# Fitting an antibody to ribosomal protein uS15

A mostly helical patch, mixing charged, polar and hydrophobic side chains beside a short loop, is the surface this antibody Fv covers. It belongs to small ribosomal subunit protein uS15 from Leptospira biflexa serovar Patoc. Nothing here is measured: structures and outcomes alike are computed predictions.

Target sequence: MITKEQKQQIIATFGSKPNDTGSAEVQIALLDSRIKDLTEHFKANKKDFHSRRGLIAMVNQRKSLLEYLKRSNLESYKKLIEKLGLRK

Starting antibody: VH: QVQLVQSGAEVKKPGASVKVSCKASGYTFTFYTMHWVRQAPGQGLEWMGRILFLYNVAKYAPRLQDRVTMTRDTSTSTVYMELSSLRSEDTAVYYCARSESTPMQYWGQGTTVTVSS VL: DVVMTQSPLSLPVTLGQPASISCKSSQSVDPKSGLTYINWFQQRPGQSPRRLIYEISNRSSGVPDRFSGSGSGTDFTLKISRVEAEDVGVYYCMQTNDYVPTFGQGTRLEIK

Predicted structure:
Amino acid sequence: MITKEQKQQIIATFGSKPNDTGSAEVQIALLDSRIKDLTEHFKANKKDFHSRRGLIAMVNQRKSLLEYLKRSNLESYKKLIEKLGLRK
Amino acid sequence: QVQLVQSGAEVKKPGASVKVSCKASGYTFTFYTMHWVRQAPGQGLEWMGRILFLYNVAKYAPRLQDRVTMTRDTSTSTVYMELSSLRSEDTAVYYCARSESTPMQYWGQGTTVTVSS
Amino acid sequence: DVVMTQSPLSLPVTLGQPASISCKSSQSVDPKSGLTYINWFQQRPGQSPRRLIYEISNRSSGVPDRFSGSGSGTDFTLKISRVEAEDVGVYYCMQTNDYVPTFGQGTRLEIK
Repeated sequence: MITKEQKQQIIATFGSKPNDTGSAEVQIALLDSRIKDLTEHFKANKKDFHSRRGLIAMVNQRKSLLEYLKRSNLESYKKLIEKLGLRK
Repeated sequence: QVQLVQSGAEVKKPGASVKVSCKASGYTFTFYTMHWVRQAPGQGLEWMGRILFLYNVAKYAPRLQDRVTMTRDTSTSTVYMELSSLRSEDTAVYYCARSESTPMQYWGQGTTVTVSS
Repeated sequence: DVVMTQSPLSLPVTLGQPASISCKSSQSVDPKSGLTYINWFQQRPGQSPRRLIYEISNRSSGVPDRFSGSGSGTDFTLKISRVEAEDVGVYYCMQTNDYVPTFGQGTRLEIK
């Protein structure tokens, strides 16, 4: 679960201005952080089947936004996946 | 229980570099920001920068960005702050301050860095 | 950069009496954005800073309820309803509504 503070940390890190909540880069980074957080939750709590559906949905959502970013701004896409540690 | 332990006091000459460590012990958690804040003798708090541990991405105070570097080591749960080209004005106590669920939730004990001219 | 201005800079208080510390930002702080909030820290003599209040008015765990925070826009306040001897120290506000967090210059609280 991503806290309000953790959300602010992502926006501050990946945004281009204060309160940059609308850019594709920030939206993708927010999803990625939620995916990573929930993935760690599953490692510690293997019995939590309710969260599995949410994880799959977020991974698909991130993929869709990444595909959009790649088409609309390839250079930003390349920088973002490097910062997030995602495969090319 | 998060406990932040910093490396020991340092005495440096002008022009040298210093590298201060901040190590979390006990439970490890990776989605946090480590801030560095310094305090010159008799002065207030000055924010130096932060590193988002999960992504190894740092942002520095504009006044210091040419001289400061923050890194981390996931295997030891340690964050490092390196300040180069030291000046007498850099004499201060250097604190790490960790934001997990709320801002600057945990603070290290401080590391005194003295720069003798 | 957002400048945080504290007043007073020195605050002598009689034990058991209330104390109030003001923190004013150079730019409006909008809590609806969720990006940046005012936080309050206490530094007792010879110690590391300790967070008292986060996000304007939320008390940190273990902080006595005699401490409270309030404010909006550019004006924020830390109140101590009854000052105790252990409250001696320097109090800092900090904003996080910007990429670069900034501290106020500090308010030194002393017992008369």

The prefixes H: and L: mark the antibody's heavy and light chains, and unprefixed residues belong to the target. Numbering runs sequentially along each chain. Each trial modifies the running best and is compared with it.

## 1. L:P101Y

L:P101, in CDR-L3, has no steady target contact. If we swap in tyrosine, does the predicted hold change?

Not really, so the starting design stays. The tyrosine hydrogen-bonds to Q9, as does H:R50, but H:T33 and H:S99 lose their bonds to it. The exchange probably evens out.

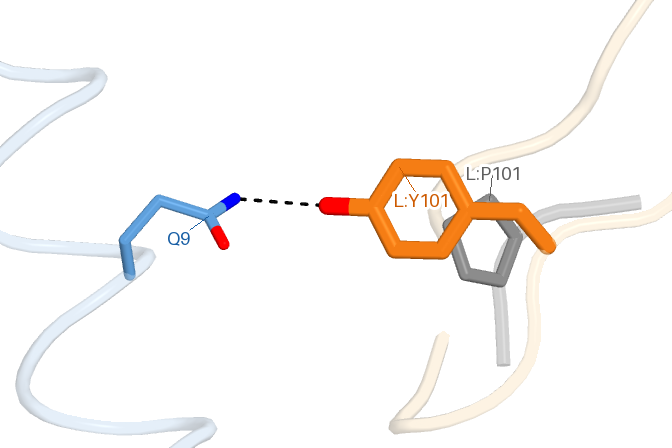
L:P101Y near Q9, with the old side chain gray, the new one orange and target residues blue. In every panel, a dashed line is a polar contact in that particular model; a bond that most other predictions lack is treated as absent in the text.

## 2. L:Y99E

L:Y99, in CDR-L3, rests against A12, K17 and P18 and hydrogen-bonds to the K17 backbone. How does glutamate alter recognition?

Predicted recognition worsens sharply, and the replacement is dropped. No reliable pose emerges, so we can only infer that a charged carboxylate is a poor substitute for the ring's packing surface.

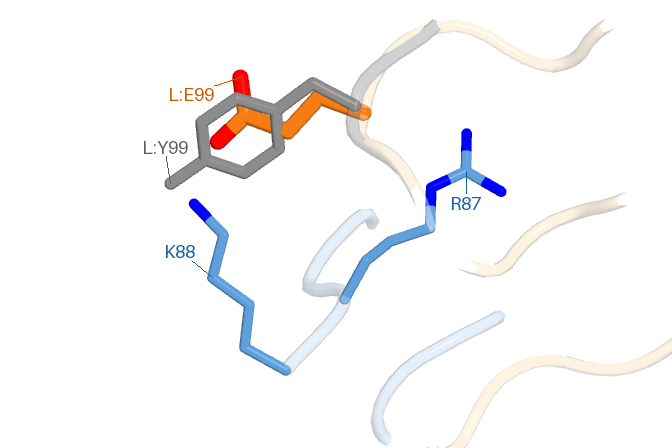
L:Y99E with R87 and K88, the old binder overlaid on the new pose.

## 3. H:E100H

H:E100, in CDR-H3, only grazes T3, E5, Q6 and Q9. Would histidine hold the target more firmly?

Yes, in the prediction, and this becomes the running best. Its backbone hydrogen-bonds to Q9, while L:Y37 meets Q8 and L:Y99 leaves P18. Removing a negative charge near E5 may be what helps.

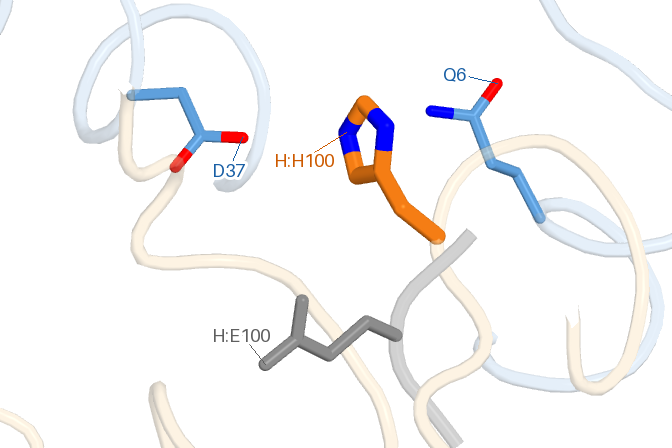
H:E100H, shown with Q6 and D37.

## 4. H:L54R and L:Y99F

H:L54, in CDR-H2, leans on K36, and L:Y99 on A12. If the budget covers only variants expected to bind better, does this pair qualify?

It doesn't: predicted binding falls, and the pair is discarded. The arginine keeps K36 and adds a salt bridge to D37. The phenylalanine touches A12, G15, S16 and K17. Meanwhile, H:F31 loses its packing against Q6, I10 and S33, a possible cost that cannot be assigned to either replacement alone.

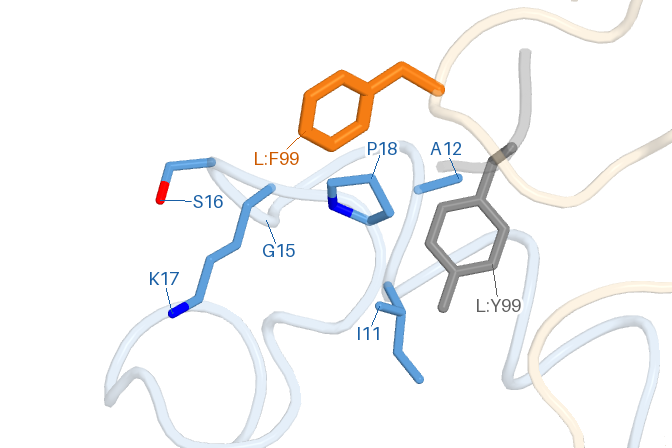
L:Y99F with A12, G15, S16 and K17, the old binder overlaid on the new pose.

## 5. H:Y55R

H:Y55, in CDR-H2, sits against F14 and L84 and hydrogen-bonds to D32. What is the impact of arginine on binding?

Strongly negative, the prediction says, so tyrosine stays. The complex has no dependable pose. Arginine could in principle pair with D32, but it probably suits the hydrophobic F14 and L84 poorly.

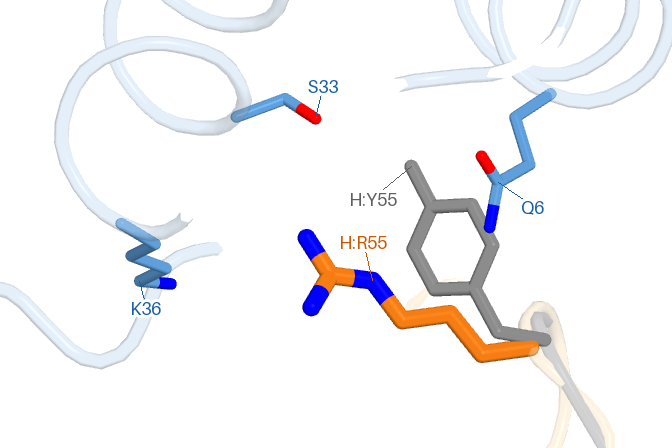
H:Y55R with Q6, S33 and K36, the old binder overlaid on the new pose.

## 6. H:F31S, H:F53V, H:L54R and H:T102S

H:F31, in CDR-H1, covers Q6, I10 and S33. In CDR-H2, H:F53 has no lasting contact and H:L54 touches K36, while H:T102 in CDR-H3 brushes E5. With all four replaced, does the binder hold on differently?

It is predicted to hold slightly better, and all four carry forward. H:S31 hydrogen-bonds to D37, and H:R54 forms a salt bridge there while keeping K36. H:V53 and H:S102 remain peripheral. Elsewhere, H:T33 trades Q9 for E5, which H:H35 also bonds to. The polar links to these acidic residues may explain the gain, though no replacement is isolated.

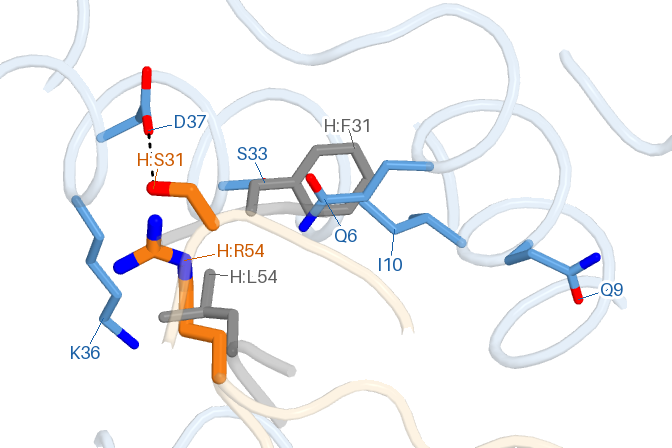
H:F31S and H:L54R with Q6, I10, S33, K36 and D37.

## 7. H:T33Y

H:T33, in CDR-H1, hydrogen-bonds to E5. How does tyrosine change the way the target is recognised?

Modelled recognition becomes far worse, so threonine stays. The ring lies against Q6 and Q9 without bonding to E5. The bonds from H:H35 to E5 and H:S31 to D37 also vanish, suggesting that the extra bulk disturbs its neighbours.

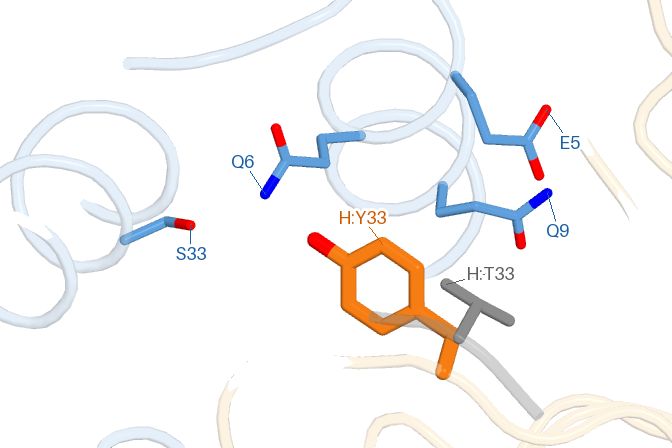
H:T33Y with E5, Q6, Q9 and S33.

## 8. L:L35E and L:Y99N

L:L35, in CDR-L1, touches K4, and L:Y99 touches A12. Would glutamate and asparagine give a firmer grip?

No, the predicted grip is about the same, and neither is kept. L:E35 lies against K4 and Q8, while L:N99 keeps A12 and hydrogen-bonds to Q8. L:Y37 gains a bond to K4 as H:S99 loses its bond to E5, so gains and losses may cancel.

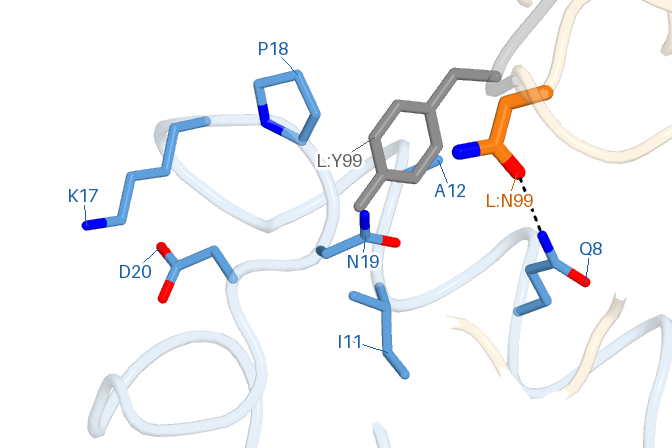
L:Y99N with Q8, A12, K17 and P18.

## 9. H:S101D

H:S101, in CDR-H3, hydrogen-bonds to E5, backbone to backbone. Does aspartate earn a place on a budget reserved for improvements?

It doesn't: predicted binding is flat, and the running best stands. The aspartate touches K4 and bonds to its backbone, but H:S99 and H:P103 let go of E5. This looks like an even trade.

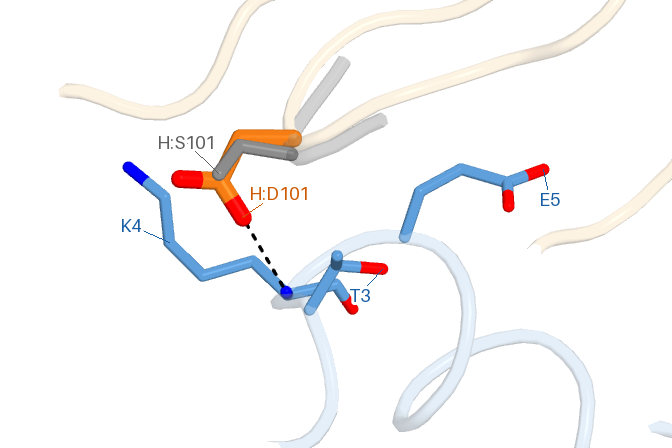
H:S101D with T3, K4 and E5.

## 10. H:S101D and L:P101Y

H:S101 bonds to the E5 backbone, and L:P101 still lacks a steady partner. How would we describe the impact of replacing both?

Slightly positive, as computed, and the pair joins the running best. H:D101 bonds to the backbones of K4 and E5, while L:Y101 hydrogen-bonds to E5 and Q9. Comparison with trial 9 points to the tyrosine as the difference. Since it brings no gain in trial 1, its value probably depends on the aspartate or on the other replacements already adopted.

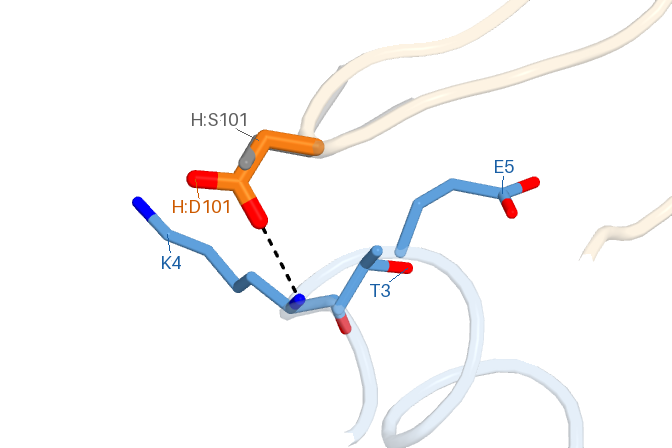
H:S101D in the paired variant, with T3, K4 and E5.

## 11. H:Y55W

H:Y55 nestles against F14, D32 and L84, bonding to D32 and the S33 backbone. If we swap in tryptophan, does the hold change?

Yes, the predicted hold weakens, and tyrosine remains. Tryptophan retains F14, L84 and the D32 bond and reaches I10, A29 and S33, but lacks the S33 backbone bond. H:R50 and H:H100 also lose bonds. Together with trial 5, this suggests that tyrosine's particular fit matters more than added surface.

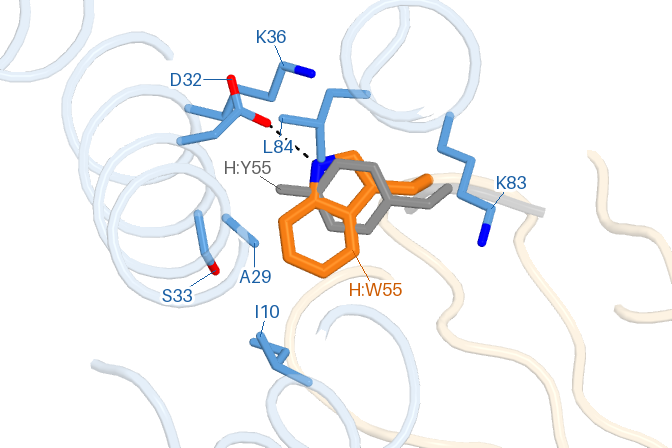
H:Y55W with I10, A29, D32, S33 and L84.

## 12. H:V57L

H:V57, in CDR-H2, rests on T13. How does leucine alter recognition?

Predicted recognition improves, giving a new running best. Leucine keeps T13 and extends to F14 and K83. Its longer side chain probably covers nonpolar surface beyond valine's reach without unsettling other contacts.

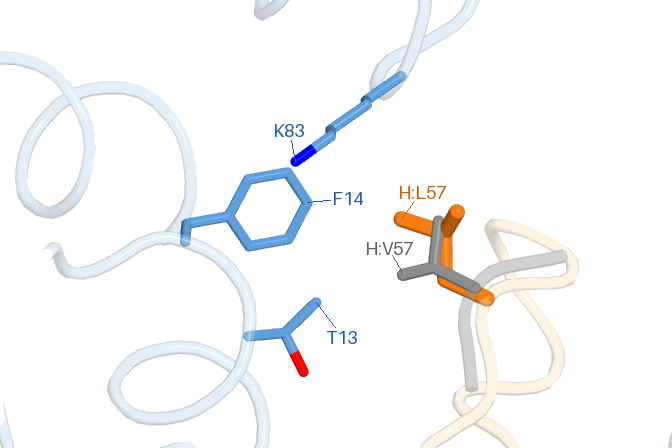
H:V57L with T13, F14 and K83.

## 13. L:Y99N

L:Y99 lies against A12. Would asparagine, on its own this time, hold the target more firmly?

No, less firmly in the prediction, so it is set aside. It touches Q8, Q9 and A12 and bonds to Q9 and the Q8 backbone, while H:R50 loses its bond to the Q9 backbone. The new polar links may not repay that loss and the missing ring. The neutral result in trial 8 suggests the cost depends on context.

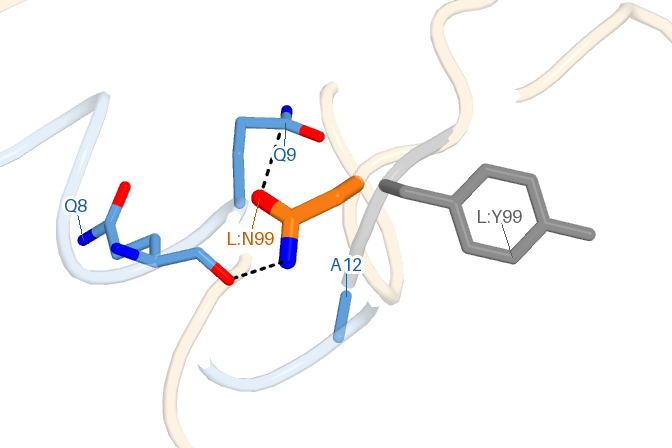
L:Y99N with Q8, Q9 and A12.

## 14. H:H35E

H:H35, in CDR-H1, hydrogen-bonds to E5. If we can afford only improvements, does glutamate qualify?

It doesn't: predicted binding drops steeply, and histidine stays. The glutamate bonds to Q9 but places its negative charge near E5, and H:T33 loses its E5 bond too. Repulsion is the likely cause.

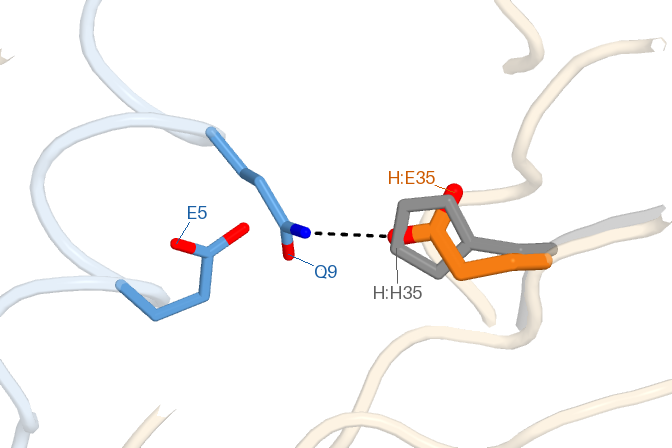
H:H35E with E5 and Q9.

## 15. H:H35K, H:L52N, H:P103K and L:L35T

H:H35 bonds to E5, which H:P103 in CDR-H3 just skims. H:L52, in CDR-H2, covers Q9, I10 and T13, and L:L35 meets K4 and Q8. What is the combined impact of these replacements?

Strongly negative, as modelled, and none is kept. The pose shifts, neither lysine finds a steady partner, H:N52 only brushes I10 and T13, and L:T35 touches N19. Lost packing and lost E5 bonds may both contribute, but their effects cannot be separated.

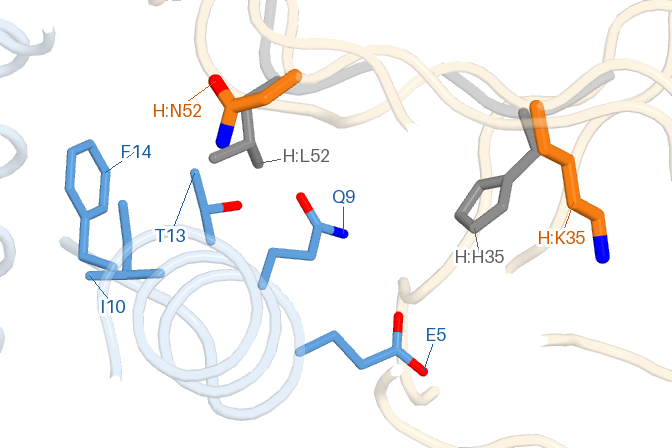
H:L52N and H:H35K with E5, Q9, I10, T13 and F14.

## What this target wants

The best design comes from trial 12 and is predicted to be far better than the start, with a confidently modelled interface. It carries H:F31S, H:F53V, H:L54R, H:V57L, H:E100H, H:S101D, H:T102S and L:P101Y.

Final antibody: VH: QVQLVQSGAEVKKPGASVKVSCKASGYTFTSYTMHWVRQAPGQGLEWMGRILVRYNLAKYAPRLQDRVTMTRDTSTSTVYMELSSLRSEDTAVYYCARSHDSPMQYWGQGTTVTVSS VL: DVVMTQSPLSLPVTLGQPASISCKSSQSVDPKSGLTYINWFQQRPGQSPRRLIYEISNRSSGVPDRFSGSGSGTDFTLKISRVEAEDVGVYYCMQTNDYVYTFGQGTRLEIK

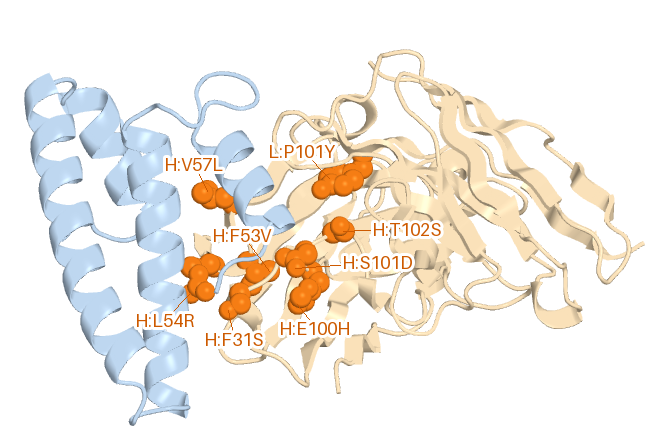
The final complex, with the target pale blue, the binder pale orange and the side chains that differ from the start as orange spheres.

The predictions favor uncharged hydrogen-bonding side chains around E5: a compact threonine at H:33, histidine at H:35, serine at H:99 and tyrosine at L:101. Nearby, H:D101 engages the target's backbone and H:R50 bonds to Q9 and T13. D37 is met by serine at H:31 and arginine at H:54, though their support comes only from a combined replacement.

For the more hydrophobic surface around I10, T13, F14 and L84, they favor tyrosine at H:55, which also bonds to D32, and leucine at H:57, alongside the original H:L52. Tyrosine remains the safest choice at L:99, against A12.

They argue against an acid at H:35 or L:99, a bulky ring at H:33, and arginine or tryptophan at H:55. Above all, they favor contacts that extend the interface while leaving the bonds around E5 and the fit of H:Y55 intact.